The target is an Archease domain-containing protein from unclassified candidate division Zixibacteria.

Target sequence: MPYKYTDIYSTADVGMIVTGRSLNELFADAALGLTEVVVDLEGLDDGRQIDIELEADSLDDLFFIWLSEVVYHKDADSFLVKKVNVNIETVGRIKLKAELYGDTIDPLRHTLKVDVKAVTLYRLKVEQINDHWRGEAVFDL

Starting binder sequence: MSYFGKMSPEERRKVTEERLDRALEKAKKKGKEAVVIVRQARHLFFKSGEFFLAPEVAEPLIRFAEDPTLKNYKELDRAKLRVKREQRRAARQ

Folding the sequences together gives this model.
Amino acid sequence: MPYKYTDIYSTADVGMIVTGRSLNELFADAALGLTEVVVDLEGLDDGRQIDIELEADSLDDLFFIWLSEVVYHKDADSFLVKKVNVNIETVGRIKLKAELYGDTIDPLRHTLKVDVKAVTLYRLKVEQINDHWRGEAVFDL
Amino acid sequence: MSYFGKMSPEERRKVTEERLDRALEKAKKKGKEAVVIVRQARHLFFKSGEFFLAPEVAEPLIRFAEDPTLKNYKELDRAKLRVKREQRRAARQ
């Protein structure tokens, strides 16, 4: 998997580290990594779609608001992300356009695990390492 | 002690909810990034609001509510984390 967790099953928070060959992959996999804290991805359909457009002054800020949107739609729209198409443009102000495909939370069909209450700014970072990208985030549970 | 600190917990919760609701209205005028940040703060308050009720959080919360930027949210988040750390330390005593 392109992501791993640190301090998994803490009563207070969980850390996530994600890697990708591109920013687009990094952001897509980060959304899936956040979702898999909440639910087993295998049981999700991808028949529901949400489109998101974001802008930010830095990659760190974009990463924060991106993951915060995933949490928001989980809570406000009962939306669990299964598949993500992301396009990030970094010329000028940083822009993200995404198509999120997923499912509506259903306790009878889904293996629900631990809720994510919020994305924190603690250790939140996006950085390029040689020929790949690394992201880190900590989620309040 | 600040005025917020003299309120009952119920009064603090009500005031905080009102501030975050007004912050959302301001964020709608600023743009999508501000809306996302305020929605996150408001959501966290409803899911786990005890740290938002600490007197030490009142000033950062007011600044964030009046000007919902990521910068002001970072200050609010830091104040919340300080309260969390102090409560963990006190519980160990």
């Amino acid at each position: 998997m392109p992501y791993k967790y640190t301090d998994i099953y803490s009563t207070a928070d969980v850390g996530m580290i994600v890697t990708g060959r591109s920013l687009n992959e990094l952001f897509a996999d980060a959304a899936l990594g956040l979702t898999e804290v909440v639910v087993d991805l295998e049981g999700l359909d991808d028949g529901r779609q949400i489109d998101i457009e974001l802008e930010a002054d830095s990659l760190d800020d974009l990463f924060f608001i991106w993951l915060s949107e995933v949490v928001y739609h989980k809570d406000a729209d009962s939306f669990l992300v299964k598949k993500v198409n992301v396009n990030i443009e970094t010329v000028g102000r940083i822009k993200l356009k995404a198509e999120l495909y997923g499912d509506t939370i259903d306790p009878l069909r889904h293996t629900l695990k631990v809720d994510v209450k919020a994305v924190t700014l603690y250790r939140l970072k996006v950085e390029q390492i040689n020929d790949h990208w690394r992201g880190e985030a900590v989620f309040d549970l | 002690m600040s005025y917020f600190g003299k309120m009952s917990p119920e009064e603090r919760r009500k005031v905080t909810e009102e501030r975050l609701d007004r912050a959302l209205e301001k964020a709608k005028k600023k743009g999508k990034e501000a809306v996302v940040i305020v929605r996150q703060a408001r959501h966290l308050f409803f899911k786990s609001g005890e740290f938002f009720l600490a007197p030490e959080v009142a000033e950062p919360l007011i600044r964030f509510a009046e000007d919902p930027t990521l910068k002001n949210y970072k200050e609010l988040d830091r104040a919340k984390l300080r309260v969390k750390r102090e409560q963990r330390r006190a519980a160990r005593q």

All structures and effects on binding described here are computational predictions, not measurements.

If the binder undergoes the mutation L70R, its complex with the target is predicted to form less readily. L70, in the binder's fifth helix, rests against target D61 and F64. Arginine might seem a suitable partner for the aspartate, but the mutant cannot be placed reliably on the target, perhaps because a charged group is a poor substitute for leucine beside the aromatic ring. The starting design remains the parent sequence, the best so far and the basis for the next mutant.

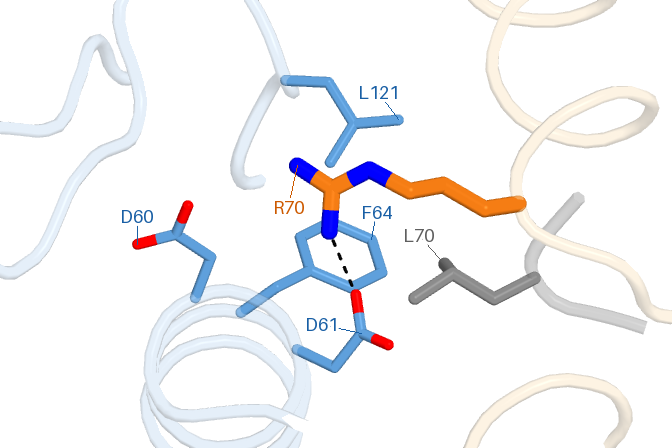
L70R near target D60, D61, F64 and L121, with the old side chain in gray, the new one in orange and target residues in blue. Only one of the repeated predictions is pictured each time, with dashes for its possible hydrogen bonds; the text counts only contacts that most of the models share.

In comparison to the parent sequence, the binder carrying H43N shows a large gain in predicted affinity. At this position in the second helix, histidine and asparagine both lie against target D75 and hydrogen-bond to it, so the direct contacts do not explain the gain. Elsewhere, binder Q40 gains a hydrogen bond to the backbone of target V119, while binder D77 and R88 reach target T120 and A12, respectively. The smaller polar side chain may let the binder settle more closely. H43N is carried forward.

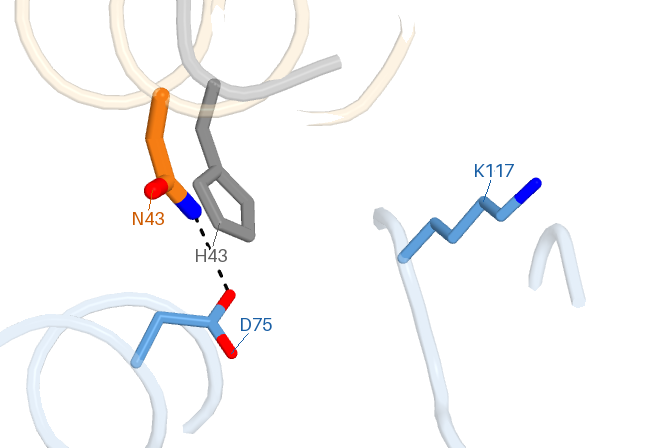
H43N with target D75 and K117.

According to the structural model, Q40D together with R85H greatly decreases binding. In the parent, Q40 touches target A118 and bonds to the V119 backbone, whereas binder R85 only grazes target Y122. No dependable binding mode emerges for the mutant. Aspartate cannot donate a hydrogen bond as an amide does, and it brings negative charge near target E69, but its effect cannot be separated from that of R85H.

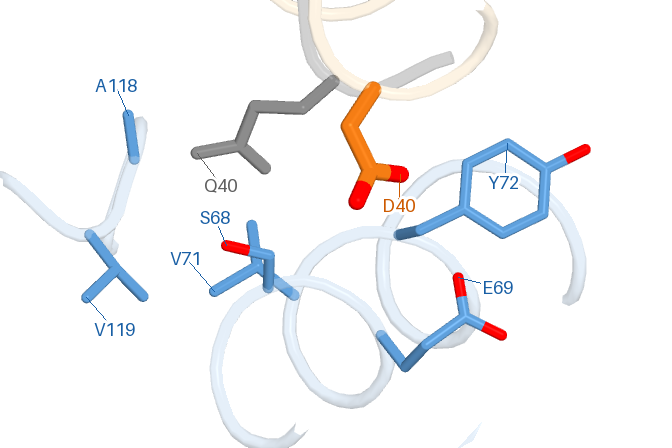
Q40D, laid onto the parent's pose, with target S68, E69, V71, Y72, A118 and V119.

If the binder undergoes Q40M and N43H, the complex is expected to form less readily. Methionine only brushes the target around S68 and A118 and makes no hydrogen bond to V119. The restored histidine loses the bond to target D75 and merely skims K117. Both positions thus give up polar anchors, which probably outweighs a new contact between binder L70 and target I65.

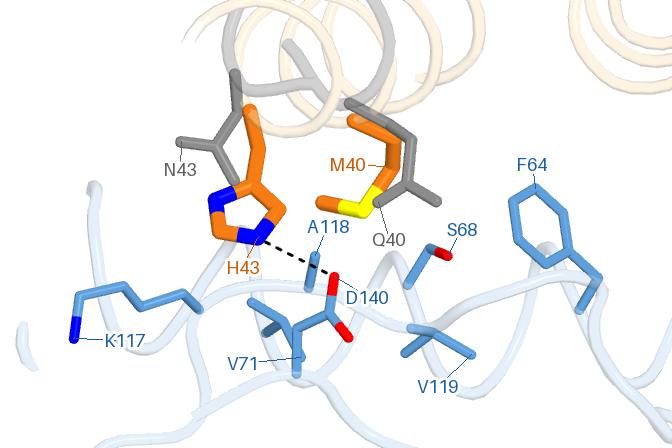
Q40M and N43H, with the parent laid onto the new pose, near target F64, S68, V71, K117, A118, V119 and D140.

Relative to the parent sequence, the D77Y and L81F mutant shows a large loss of predicted affinity. Both sites lie in the fifth helix, facing the target loop from T120 to Y122. Tyrosine still touches T120 and L121 but lacks the aspartate's hydrogen bond to the L121 backbone, and phenylalanine makes poorer contact with Y122 than leucine does. The salt bridge from binder R39 to target E69 also disappears, suggesting that the rings disturb the fit well beyond this loop.

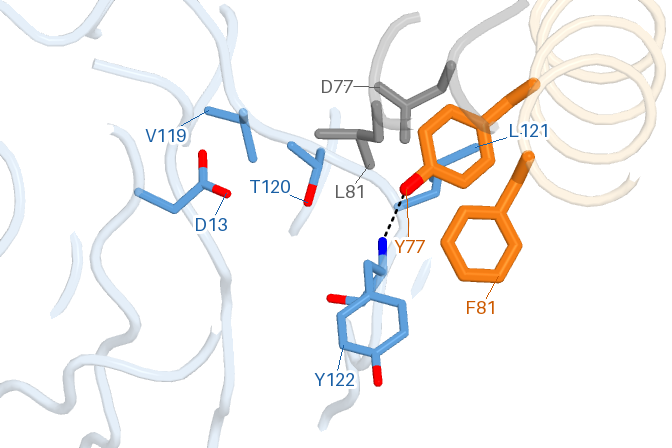
D77Y and L81F with target D13, V119, T120, L121 and Y122.

In the structural model, E33L combined with I37M increases binding. Binder E33 sits close to the like charge of target D61; leucine removes that charge and lies against target F64 and I65. Residue 37 contacts F64 as either isoleucine or methionine. Replacing repulsion with nonpolar packing is the likeliest explanation, although neither mutation is tested alone. Both enter the parent sequence.

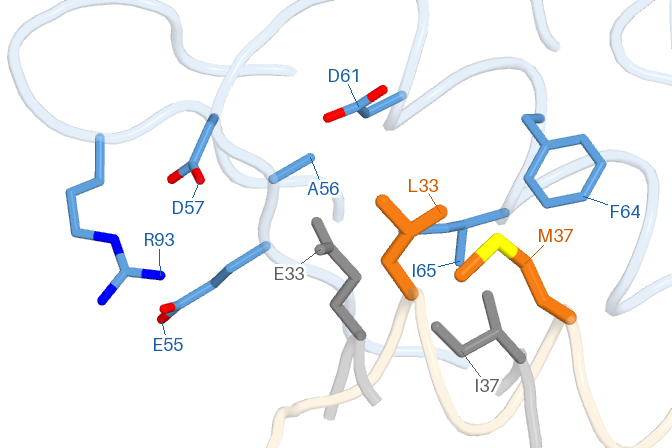
E33L and I37M with target E55, A56, D57, D61, F64, I65 and R93.

With G49R, the complex is predicted to form about as readily as before. Neither glycine nor arginine at this site in the binder's third helix makes lasting contact with the target, so the added charge appears to have no partner. The parent sequence is kept.

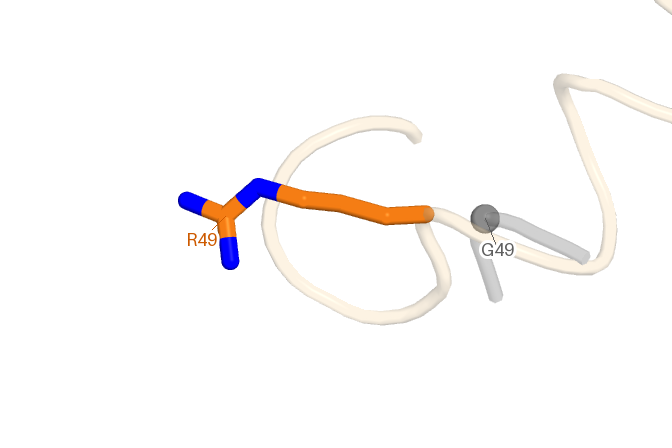
G49R, with no target residue near enough to be drawn.

Compared with the parent sequence, the binder carrying D77P and L81I shows a large drop in computed affinity. Both positions let go of the target's T120 to Y122 loop, the binder shifts, and its K80 and K84 lose their salt bridges to target D140. Proline has no backbone amide hydrogen, and isoleucine favors helices less than leucine does, so distortion of the fifth helix may compound the loss of the aspartate's hydrogen bond.

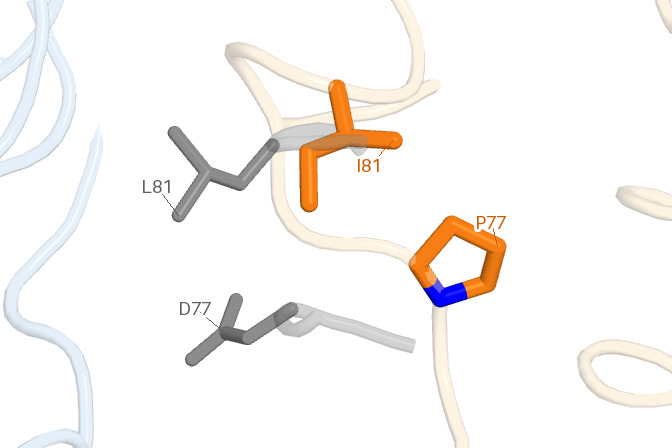
L81I and D77P, with the parent laid onto the new pose and no target residue near enough to be drawn.

The model indicates that R39N with N43G decreases binding. Asparagine at binder position 39 still touches target Y72 but cannot replace the arginine's salt bridge to E69. Glycine at 43 has no side chain to offer target D75. The second helix therefore loses its hold on both acidic residues, and either loss could account for the result.

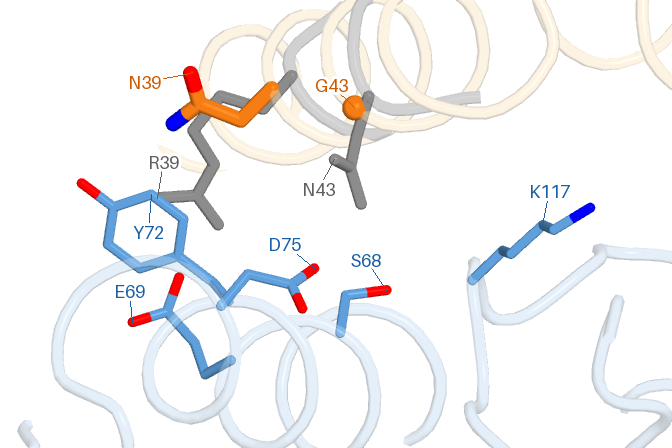
R39N and N43G with target S68, E69, Y72, D75 and K117.

If the binder undergoes N43L and R88L, the complex is expected to form less readily. Leucine at 43 resembles asparagine in size but cannot hydrogen-bond to target D75, which it scarcely reaches. In the fifth helix, R88 has no stable partner in this parent, and its replacement only brushes target S10. The missing bond to D75 is the more plausible cause.

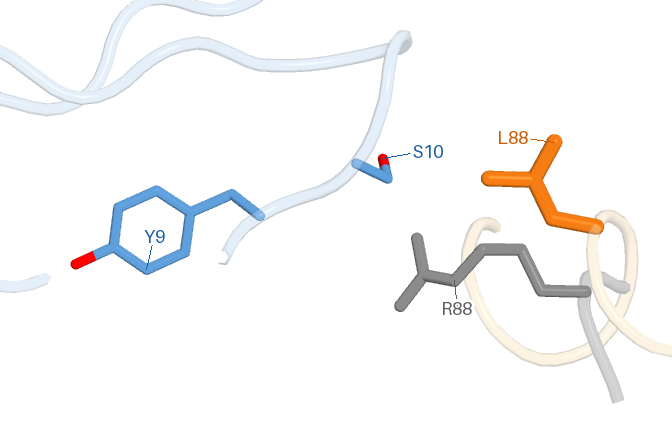
R88L with target Y9 and S10.

Against the parent sequence, the R39V and N43D mutant shows a large loss of predicted affinity, and its position on the target becomes uncertain. Valine cannot supply the charge that pairs with target E69, while aspartate puts a negative charge where asparagine bonds to target D75. An attraction is probably lost and a repulsion added along the same face of the helix.

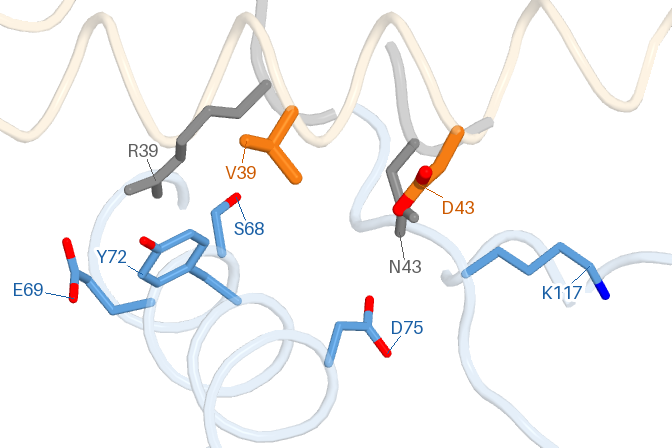
R39V and N43D with target S68, E69, Y72, D75 and K117.

According to the model, V36L together with K47R greatly decreases binding. Arginine at 47 reproduces the lysine's contacts, including salt bridges to target D75 and D115. Leucine at 36 keeps target I65 but trades F64 for E69, and binder K32 and L70 lose contact with target I65 and L121, respectively. Position 36 may have little room for a larger residue, though these modest changes do not fully explain so large a loss.

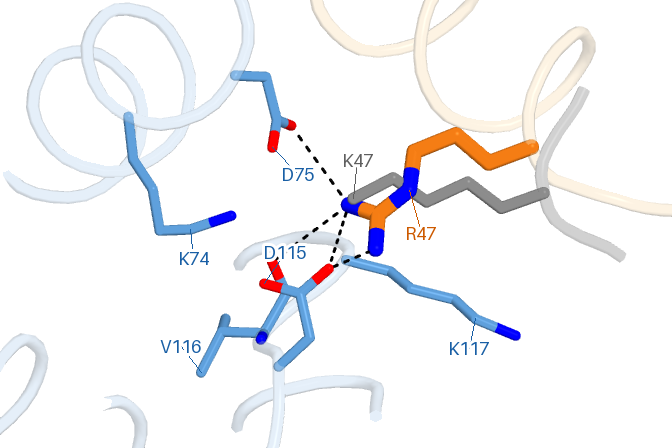
K47R with target K74, D75, D115, V116 and K117.

If the binder undergoes R39F, the complex is predicted to form less readily. Phenylalanine keeps the contact with target Y72 and extends to D75 and A76, but the salt bridge to E69 is gone. Because this mutation stands alone, it suggests that the charge pair is worth more here than broader packing.

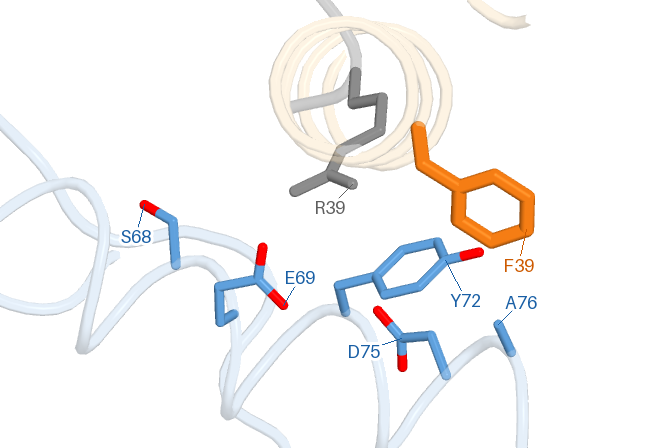
R39F with target S68, E69, Y72, D75 and A76.

In comparison to the parent sequence, the binder carrying L44E shows a loss of predicted affinity. L44, in the second helix, lies against the target strand at K117 and A118. Rather than pairing with that lysine, glutamate gives up the packing and ends up near target D140, where the like charges presumably repel.

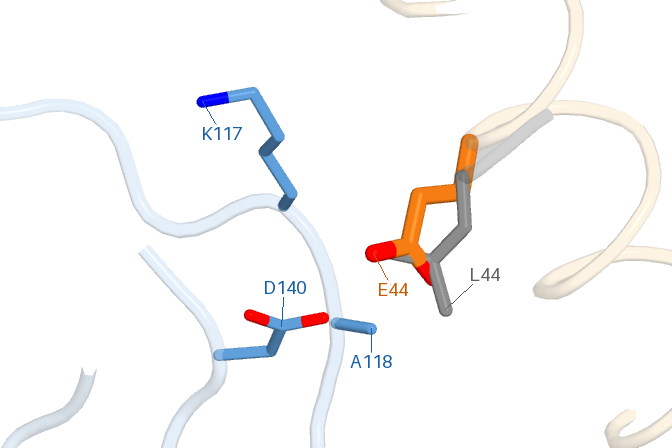
L44E with target K117, A118 and D140.

In the structural model, S48D combined with K80H decreases binding. S48, in the loop after the binder's second helix, hydrogen-bonds to target K117, whereas aspartate finds no lasting partner despite its complementary charge. Histidine at 80 reduces a salt bridge with target D140 to a hydrogen bond. Binder K32, V36 and L44 also lose packing, so the cost may be spread across the interface.

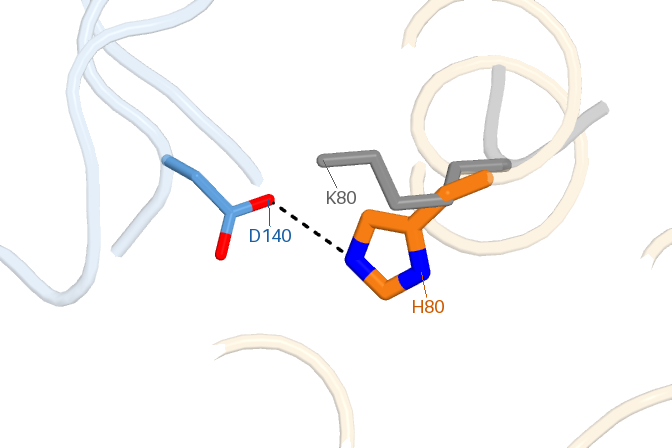
K80H with target D140.

With R39P and N43L, the complex is expected to form far less readily, and the model finds no reliable arrangement of the two proteins. Neither new side chain can make the parent's polar contacts with target E69 and D75. Proline may also bend the second helix, which could be why this mutant fares worse than the earlier one containing N43L.

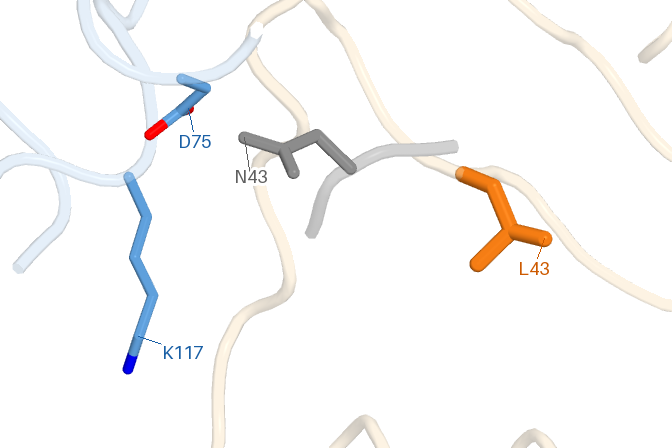
N43L, laid onto the parent's pose, with target D75 and K117.

Relative to the parent sequence, the binder carrying K32L and Q40N shows a gain in predicted affinity. Leucine at 32 gives up a salt bridge to target E69 but keeps I65 and adds L54, extending the nonpolar contact. Asparagine at 40 retains the hydrogen bond to target S68 and the contact with A118. It releases the V119 backbone, to which binder Y73 now bonds, and binder K84 gains contact with target T11. Either mutation may be responsible, and both are kept.

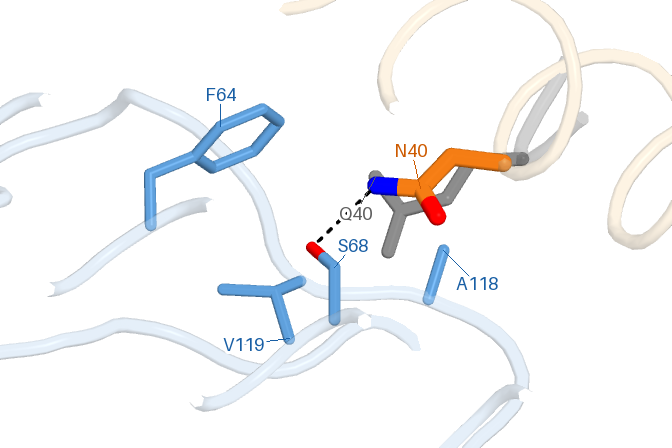
Q40N with target F64, S68, A118 and V119.

This mutant is the best design overall. It carries K32L, E33L, I37M, Q40N and H43N, has a confidently modelled interface, and is predicted to bind far better than the starting design.

Final binder sequence: MSYFGKMSPEERRKVTEERLDRALEKAKKKGLLAVVMVRNARNLFFKSGEFFLAPEVAEPLIRFAEDPTLKNYKELDRAKLRVKREQRRAARQ

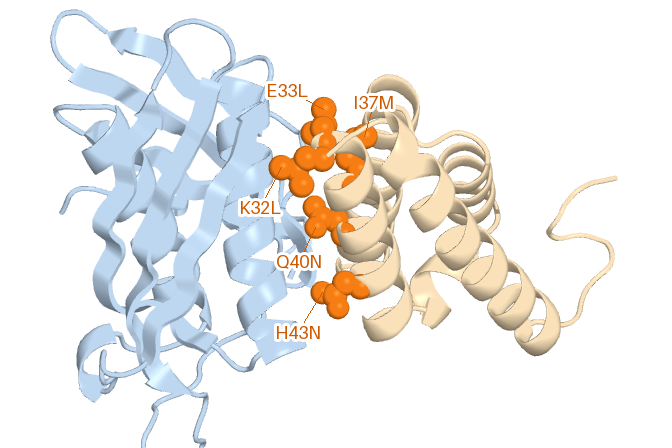
The final complex, with the target in pale blue, the binder in pale orange and side chains that differ from the start as orange spheres.

Against this target, the predictions favor a second helix that begins with nonpolar contacts and continues with mostly polar ones. Binder L32, L33, V36 and M37 cover the patch formed by target L54, F64 and I65. Further along, the preferred residues are arginine at 39 for target E69, small neutral amides at 40 and 43 for S68 and D75, and leucine at 44 against K117. Binder K47 pairs with target D75 and D115, and binder S48 bonds to target K117.

In the fifth helix, the predictions favor L70, Y73 and L81 packing around target L121 and Y122, aspartate at 77 bonding to the L121 backbone, and lysines at 80 and 84 facing target D140. They disfavor arginine at binder position 70, glutamate at 44 and phenylalanine at 39. With less certainty, since the evidence comes from paired mutations, they also argue against acids at 33, 40, 43 and 48, added bulk at 36, 77 and 81, and proline within either helix.